Interviewer: The target is an oxidoreductase from Alphaproteobacteria.

Target sequence: MKLIRDGKIAKDEWSYETESPKLPLKKPTIVDYEVWESTKDELLKQDVQIGVKLKSDQSPDLISKDLEQIGIVVLEFPLFRDGRPFSYAVLLRSRYNYKKEIRAVGNILQDQFNFLQRCGFSSVKVSEDIDETIWEKSVSRIKHVYQWSVDKSVPIKELRKKQ

Starting nanobody, numbered sequentially: QVQLQESGGGLVQPGGSLRLSCAASGRTSSDDPMSWFRQAPGKEREFVAVALFSEGKIFYADSVQGRFTVSRDDAKNTVYLQMNSLKPEDTAVYYCAIIKIERGGRAKLYWGQGTQVTVSA

Here is the predicted structure of the unmutated complex.
Amino acid sequence: MKLIRDGKIAKDEWSYETESPKLPLKKPTIVDYEVWESTKDELLKQDVQIGVKLKSDQSPDLISKDLEQIGIVVLEFPLFRDGRPFSYAVLLRSRYNYKKEIRAVGNILQDQFNFLQRCGFSSVKVSEDIDETIWEKSVSRIKHVYQWSVDKSVPIKELRKKQ
Amino acid sequence: QVQLQESGGGLVQPGGSLRLSCAASGRTSSDDPMSWFRQAPGKEREFVAVALFSEGKIFYADSVQGRFTVSRDDAKNTVYLQMNSLKPEDTAVYYCAIIKIERGGRAKLYWGQGTQVTVSA
Repeated sequence: MKLIRDGKIAKDEWSYETESPKLPLKKPTIVDYEVWESTKDELLKQDVQIGVKLKSDQSPDLISKDLEQIGIVVLEFPLFRDGRPFSYAVLLRSRYNYKKEIRAVGNILQDQFNFLQRCGFSSVKVSEDIDETIWEKSVSRIKHVYQWSVDKSVPIKELRKKQ
Repeated sequence: QVQLQESGGGLVQPGGSLRLSCAASGRTSSDDPMSWFRQAPGKEREFVAVALFSEGKIFYADSVQGRFTVSRDDAKNTVYLQMNSLKPEDTAVYYCAIIKIERGGRAKLYWGQGTQVTVSA
């Protein structure tokens, strides 16, 4: 697996945990929501950043009150036709004003990169077979993207800043 | 509990227009994310649009950007997909979907039964 962040290959500095990790933590650590729910008080005492991974049936509302303490939100794509993670990214950016990294993981295809970026994702984990220049091309198109909405009072330059 | 019914599909010539409707029965709100999907014969279901009306955010797949427009009529509890400049590759069954965030933060996905759109010379 390789990480594409801000249109470039990046080193993934985060560990991913599906069970309660051994303390103390030595690296920035992403935990499944279930681990966050049961252990967040101990996780927040650690000297490293903590992230949370949400499955497609776990809405951002579950962590909305904790977002200032969460260093990354990871949204899992289990099925290609399951569109919930796209909506979750938009909710995080617009409803909850989350400004830190939103990461896509799981079943992701290259033809979705532009849509991921427009929904508010800032990084994606993909297989080693994926050509990272596709993300760069998608970012280039976004600089000129018209964002259609019910309220069109916001200038295009302001819309790009929200991303 | 939500039930969704799509309508407005049909046969149209290339370059033509159609307006699809997605009527919801049961409790919905502008806070509930809405999506349009389509599935062409022999292909996997693909995103067409995602709309979060309460957030003022509507996003379209690249293949339909600039040609399709999503809107909502709150009084009728109905979402629309206006499809302009239709192409043969837009031929598909079109589905609407709504995400209901349940108490406790779990999210359920509800689908309509679909409506056929055929673009043929």

Designer: All structures and binding outcomes here are computer predictions, not measurements.

Interviewer: Would Ser35Thr in CDR1, with Ile99Thr and Glu102Leu in CDR3, change how the nanobody binds?

Designer: Yes, it is predicted to bind more strongly. Position 35 still grazes the target's Ser87, position 99 still rests against its Arg84, and 102 has no steady partner either way. The framework gains contacts with the target's Arg81. No substitution can be credited alone, and all three enter the new parent.

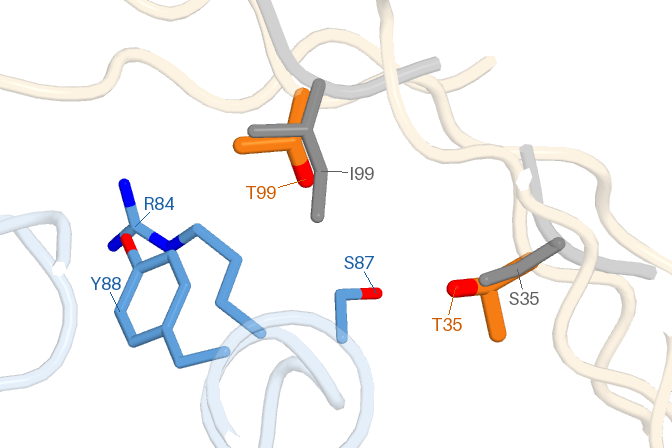
Ile99Thr and Ser35Thr near the target's Arg84, Ser87 and Tyr88, with old side chains gray, new ones orange and target residues blue. Throughout, dashed lines are the polar contacts of just the one model drawn; the text goes by what most predictions agree on, which may be fewer bonds.

Interviewer: Would Pro33Trp in CDR1 and Ile101Leu in CDR3 disrupt binding?

Designer: Yes, severely, in the prediction. The binder's Pro33 lies against the target's Ser87, while tryptophan also reaches Tyr88 and Leu91. Leu101 only brushes the target's Ser59, where isoleucine packs. The pose shifts and CDR2 loses contacts, perhaps because the large ring displaces it. The parent stays.

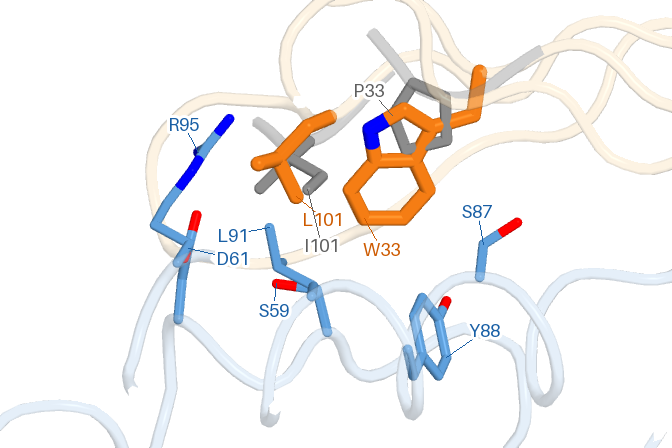
Pro33Trp and Ile101Leu beside the target's Ser59, Ser87, Tyr88 and Leu91.

Interviewer: If a variant with only Pro33Tyr were built, would it beat the parent?

Designer: Probably not; it is expected to fall short. Tyrosine keeps the target's Ser87 and adds Leu91, so lost contacts don't explain it. Proline's ring restricts the backbone and may hold CDR1 in a useful shape, so it stays.

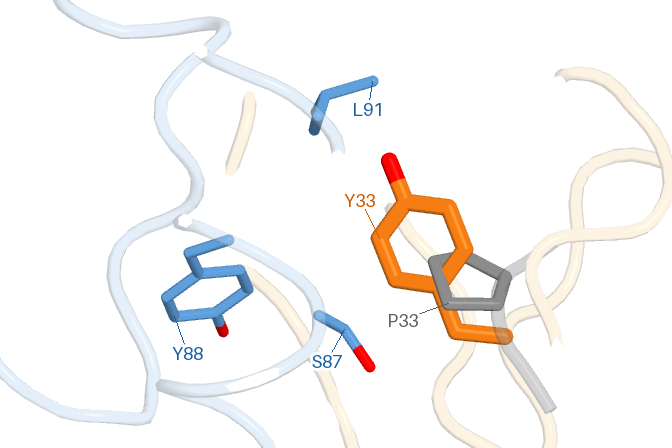
Pro33Tyr near the target's Ser87, Tyr88 and Leu91.

Interviewer: Would Thr35Ser, with Glu55Val in CDR2 and Leu109Asp in CDR3, make a stronger or weaker candidate?

Designer: Far weaker, by prediction, with no reliable placement on the target. In the parent, Glu55 forms a salt bridge with the target's Arg95, which valine cannot do. The binder's Leu109 lies against the target's Asp82 and Arg84, so aspartate could meet a like charge. Any of the three substitutions might be responsible, and none is kept.

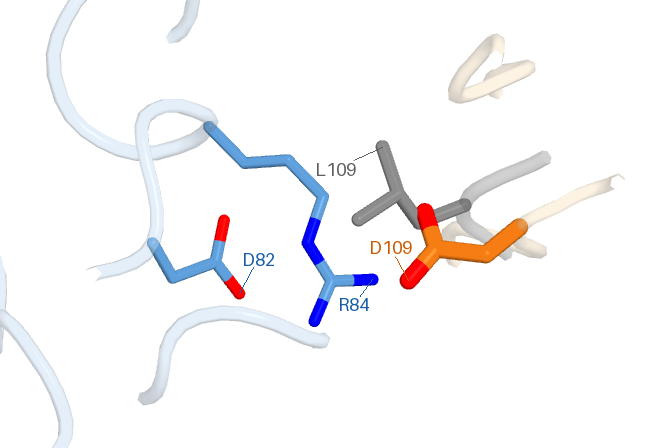
Leu109Asp by the target's Asp82 and Arg84.

Interviewer: Would Gly105Asn in CDR3 leave binding any different?

Designer: No, predicted binding is essentially unchanged. Asparagine keeps glycine's backbone-to-backbone hydrogen bond with the target's Ser59 and adds packing against its Asp61 and Leu62. Elsewhere, salt bridges to the target's Arg81 and Arg95 disappear, which may offset the additions. There seems to be room for a side chain here, but the parent is retained.

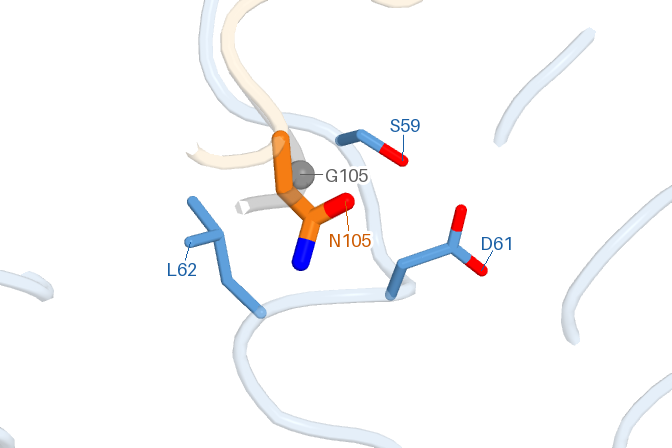
Gly105Asn alongside the target's Ser59, Asp61 and Leu62.

Interviewer: Would Val50Pro and Leu52Arg, both in CDR2, disrupt binding?

Designer: Yes, predicted binding falls sharply, and no dependable pose emerges. The binder's Val50 and Leu52 together cover the target's Ser87, Val90, Leu91 and Phe115, a largely hydrophobic helical surface. Proline could distort the binder's strand, and arginine brings charge to a nonpolar patch. Their effects can't be separated, and both are dropped.

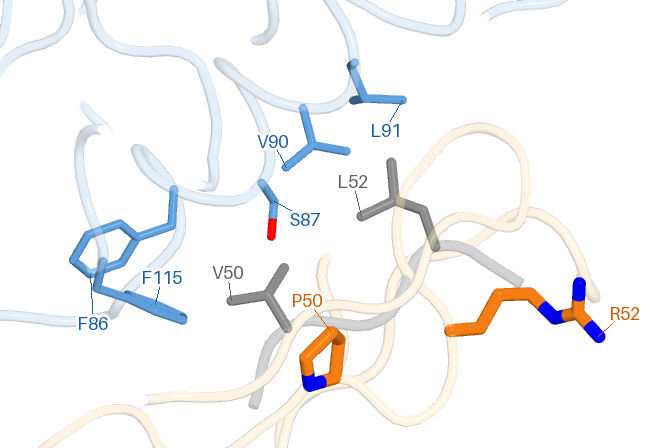
Val50Pro and Leu52Arg laid onto the parent's pose, near the target's Ser87, Val90, Leu91 and Phe115.

Interviewer: Would a variant with Met34Asn in CDR1 and Gly105Phe beat the parent?

Designer: Most likely, yes, on the predictions. Position 34 has no steady target contact before or after. Phe105 preserves the backbone bond to the target's Ser59 and lies against its Asp61 and Leu62. Asparagine reaches those same residues without benefit, so the ring may suit leucine better, or Asn34 may help indirectly. Both are carried forward.

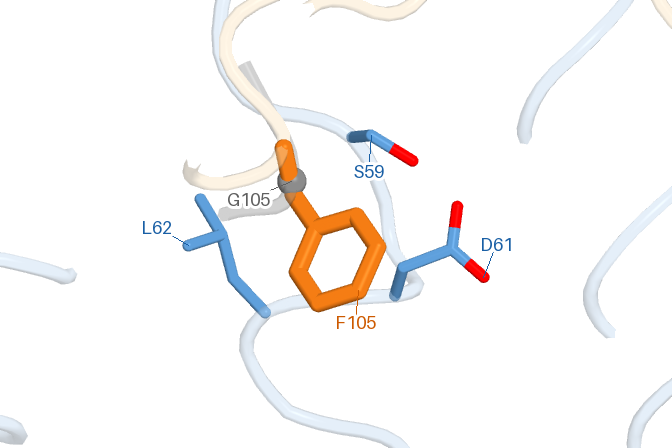
Gly105Phe with the target's Ser59, Asp61 and Leu62.

Interviewer: Would Thr35Ser by itself make a stronger or weaker candidate?

Designer: Much weaker, the model suggests. Thr35 only skims the target's Gly83 and Ser87, and serine makes no steady contact. The binder's framework Phe47 also loses its packing against the target's Arg81, Asp82 and Gly83. I infer that threonine's extra methyl group supports the neighboring surface, so even a light contact can matter. Threonine stays.

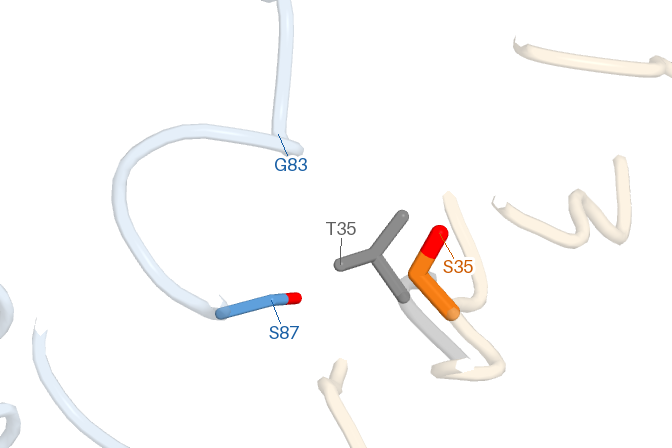
Thr35Ser opposite the target's Gly83 and Ser87.

Interviewer: Would Phe59Ile in CDR2 make any difference to binding?

Designer: Yes, the computed binding is stronger. Phenylalanine touches the target's Val90, Arg118 and Trp148; isoleucine keeps the first two and trades Trp148 for Cys119. A compact, branched hydrophobic side chain may fit more snugly between these helices, even though a few contacts elsewhere are lost. This variant becomes the parent.

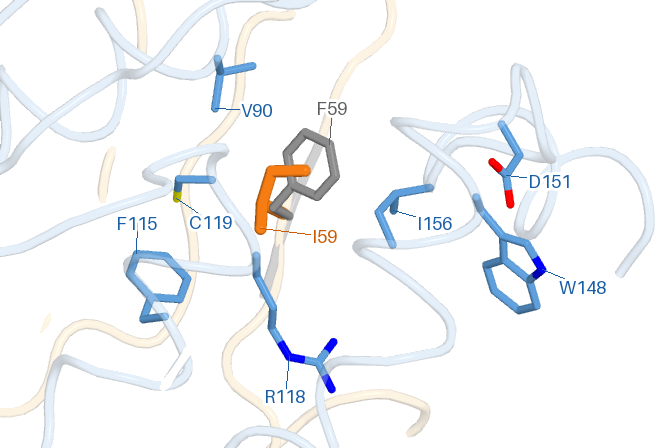
Phe59Ile among target residues including Val90, Arg118, Cys119 and Trp148.

Interviewer: Would Ile59Tyr disrupt binding?

Designer: Yes, predicted binding weakens, and the nanobody adopts a different pose. Tyrosine leaves isoleucine's site on the target's Val90, Arg118 and Cys119, instead meeting Arg81, Gly83, Phe86 and Phe115 and hydrogen bonding to Gln112. A larger, polar-tipped ring may fit the original site poorly. Contacts made in another pose don't imply improvement, and Ile59 remains.

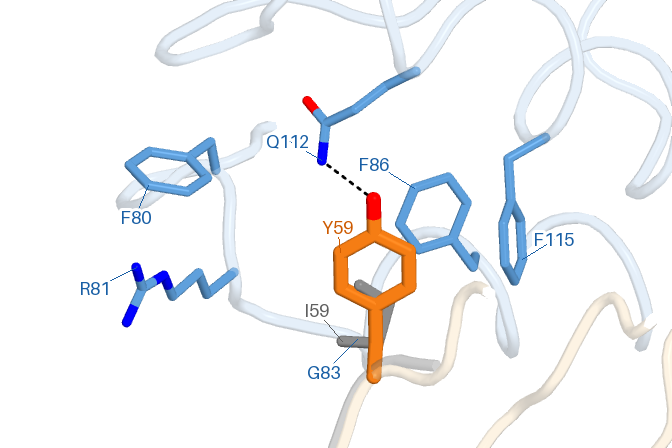
Ile59Tyr, with the parent laid onto the new pose, near the target's Arg81, Phe86, Gln112 and Phe115.

Interviewer: Would Arg106Pro, Ala107Lys and Leu109Pro, all in CDR3, beat the parent?

Designer: Probably not; the prediction puts them behind. Pro106 extends arginine's contact with the target's Gln58 to Asp57, Ser59 and Arg84, and Pro109 keeps leucine's partners. But Lys107 lacks alanine's backbone bond to the target's Asp57, and the pose shifts. Two prolines may reshape the loop, though the cause isn't isolated. The parent stands.

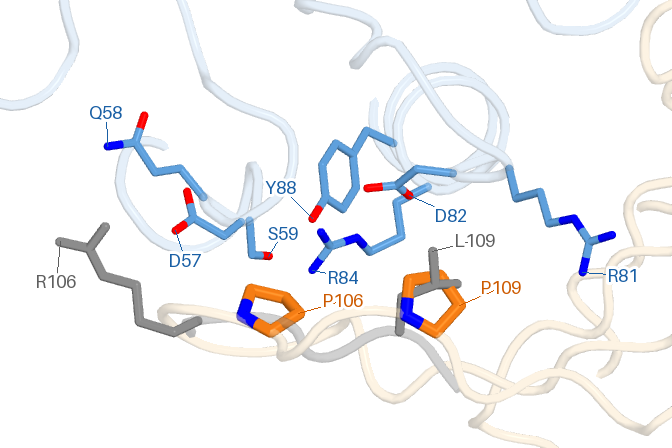
Arg106Pro and Leu109Pro near the target's Asp57, Gln58, Ser59, Asp82 and Arg84.

Interviewer: Would Leu52Lys with Arg106Tyr be a stronger or weaker candidate?

Designer: Far weaker, it seems from the model. Lysine gives up leucine's packing on the target's Ser87, Val90 and Leu91 and puts a positive charge near its Arg95. Tyr106 touches the target's Asp57 instead of Gln58. Lost packing and repulsion at 52 are plausible causes, but tyrosine may contribute. Neither is kept.

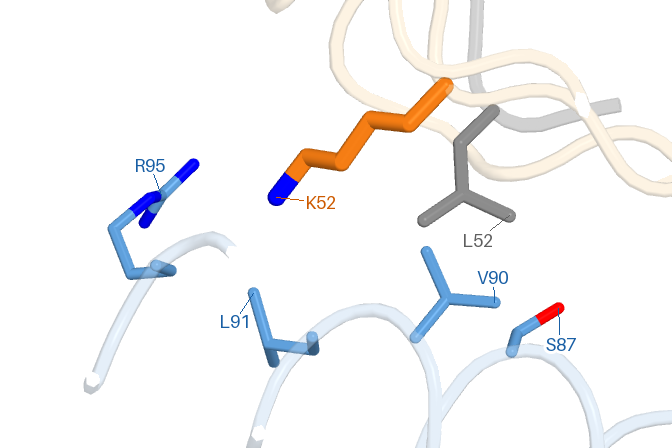
Leu52Lys facing the target's Ser87, Val90, Leu91 and Arg95.

Interviewer: Would Pro33Thr, Ile59Leu and Leu109Ile together alter binding?

Designer: Yes, it is predicted to weaken. Thr33 still meets the target's Ser87 but lacks proline's rigidity. Leu59 keeps the target's Val90 and Cys119 but loses Arg118, while Ile109 keeps Arg84 but loses Asp82. Leucine and isoleucine differ only in branching, so shape may matter as well as hydrophobicity. The blame can't be apportioned, and the parent stays.

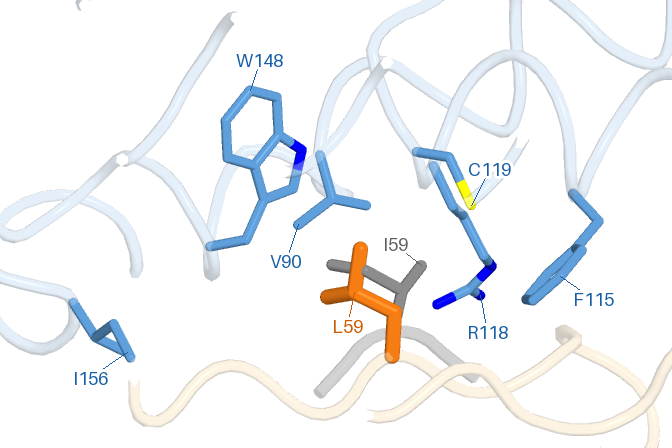
Ile59Leu near the target's Val90, Phe115, Arg118 and Cys119.

Interviewer: Would Ala107Ile on its own disrupt binding?

Designer: Yes, heavily, according to the prediction. Alanine's backbone hydrogen bonds to the target's Asp57 and Arg84. Isoleucine packs against the target's Asp57 and Ser59 but loses both bonds, and the binder's Phe105 loses its backbone bond too. The extra bulk probably holds CDR3 too far out for backbone pairing. Alanine is retained.

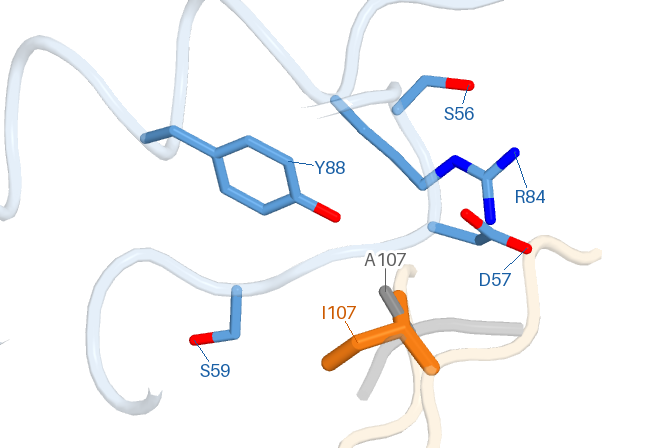
Ala107Ile beside the target's Asp57, Ser59, Arg84 and Tyr88.

Interviewer: If Pro33Val, Thr35Trp and Arg106Asn were combined, would that beat the parent?

Designer: Probably not; it is expected to fall far short, in a different pose. Val33 moves from the target's Ser87 to Arg118, and Asn106 leaves the target's Gln58 to bond with its Lys99. Trp35 presses on the target's Phe86, Ser87 and Val90, where threonine makes only glancing contact nearby. Its bulk could force the rearrangement, but it isn't tested alone. None is adopted.

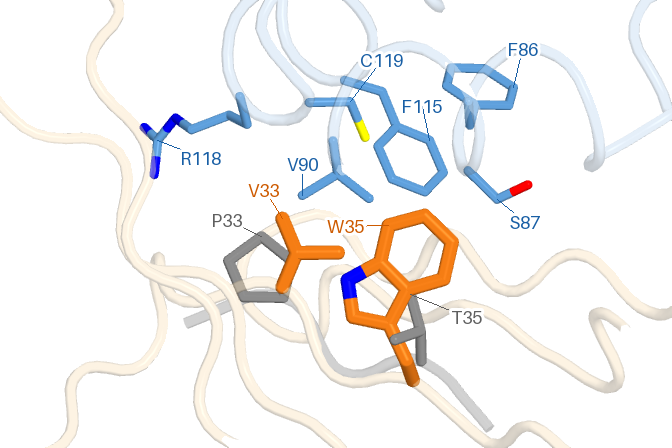
Thr35Trp and Pro33Val, with the parent laid onto the new pose, near the target's Phe86, Ser87, Val90 and Arg118.

Interviewer: Would Leu52Phe make a stronger or weaker candidate?

Designer: Much weaker, in the prediction, so leucine stays. Phenylalanine touches the same target residues, Ser87, Val90 and Leu91, although the binder's Glu55 loses its contact with Leu91. The contacts hardly explain so large a drop; a flat, rigid ring may simply fit less well.

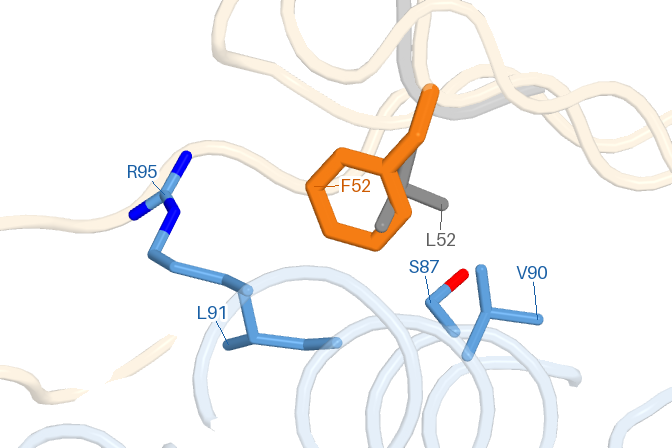
Leu52Phe against the target's Ser87, Val90 and Leu91, with Arg95 nearby.

Interviewer: Which design comes out best overall?

Designer: The one carrying Met34Asn, Ser35Thr, Phe59Ile, Ile99Thr, Glu102Leu and Gly105Phe. It is predicted to bind far better than the starting nanobody, with a confidently modelled interface.

Its sequence: QVQLQESGGGLVQPGGSLRLSCAASGRTSSDDPNTWFRQAPGKEREFVAVALFSEGKIIYADSVQGRFTVSRDDAKNTVYLQMNSLKPEDTAVYYCAITKILRGFRAKLYWGQGTQVTVSA

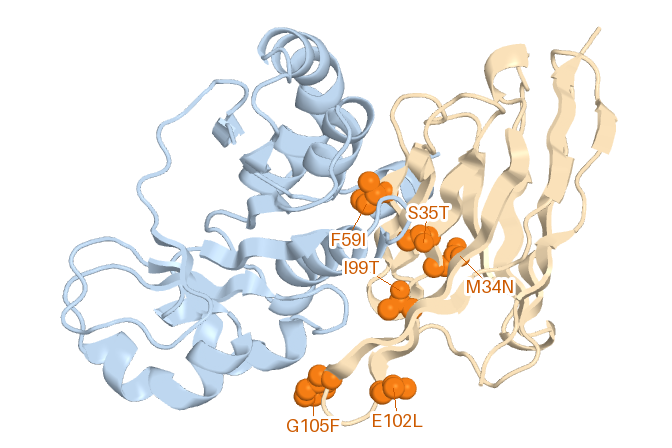
The whole final complex, with the target pale blue, the binder pale orange and side chains that differ from the start as orange spheres.

Interviewer: What does this target want from a binder?

Designer: The predictions favor closely fitted hydrophobic side chains on the helical surface formed by the target's Phe86, Ser87, Val90, Leu91, Phe115 and Cys119. The binder covers it with Phe47, Val50, Leu52 and Ile59. Leucine does best at 52 and isoleucine at 59, with aromatic rings faring worse at both. Beside them, the predictions favor proline at 33 and threonine at 35.

In CDR3, they favor backbone pairing with the target's Asp57 and Ser59, with a small residue at 107. Position 105 has room for phenylalanine, and the binder's Leu109 covers the target's Asp82 and Arg84. Around the edge, the binder's Glu55 and Asp62 form salt bridges with the target's Arg95 and Arg141, and framework residues surround its Arg81, though these contacts aren't tested individually.

The predictions argue against bulk at binder positions 33 and 107, and against trimming Thr35 to serine. Positive charge at 52, tryptophan at 35 and prolines at 50, 106 or 109 also look risky, although those appear only in combined substitutions.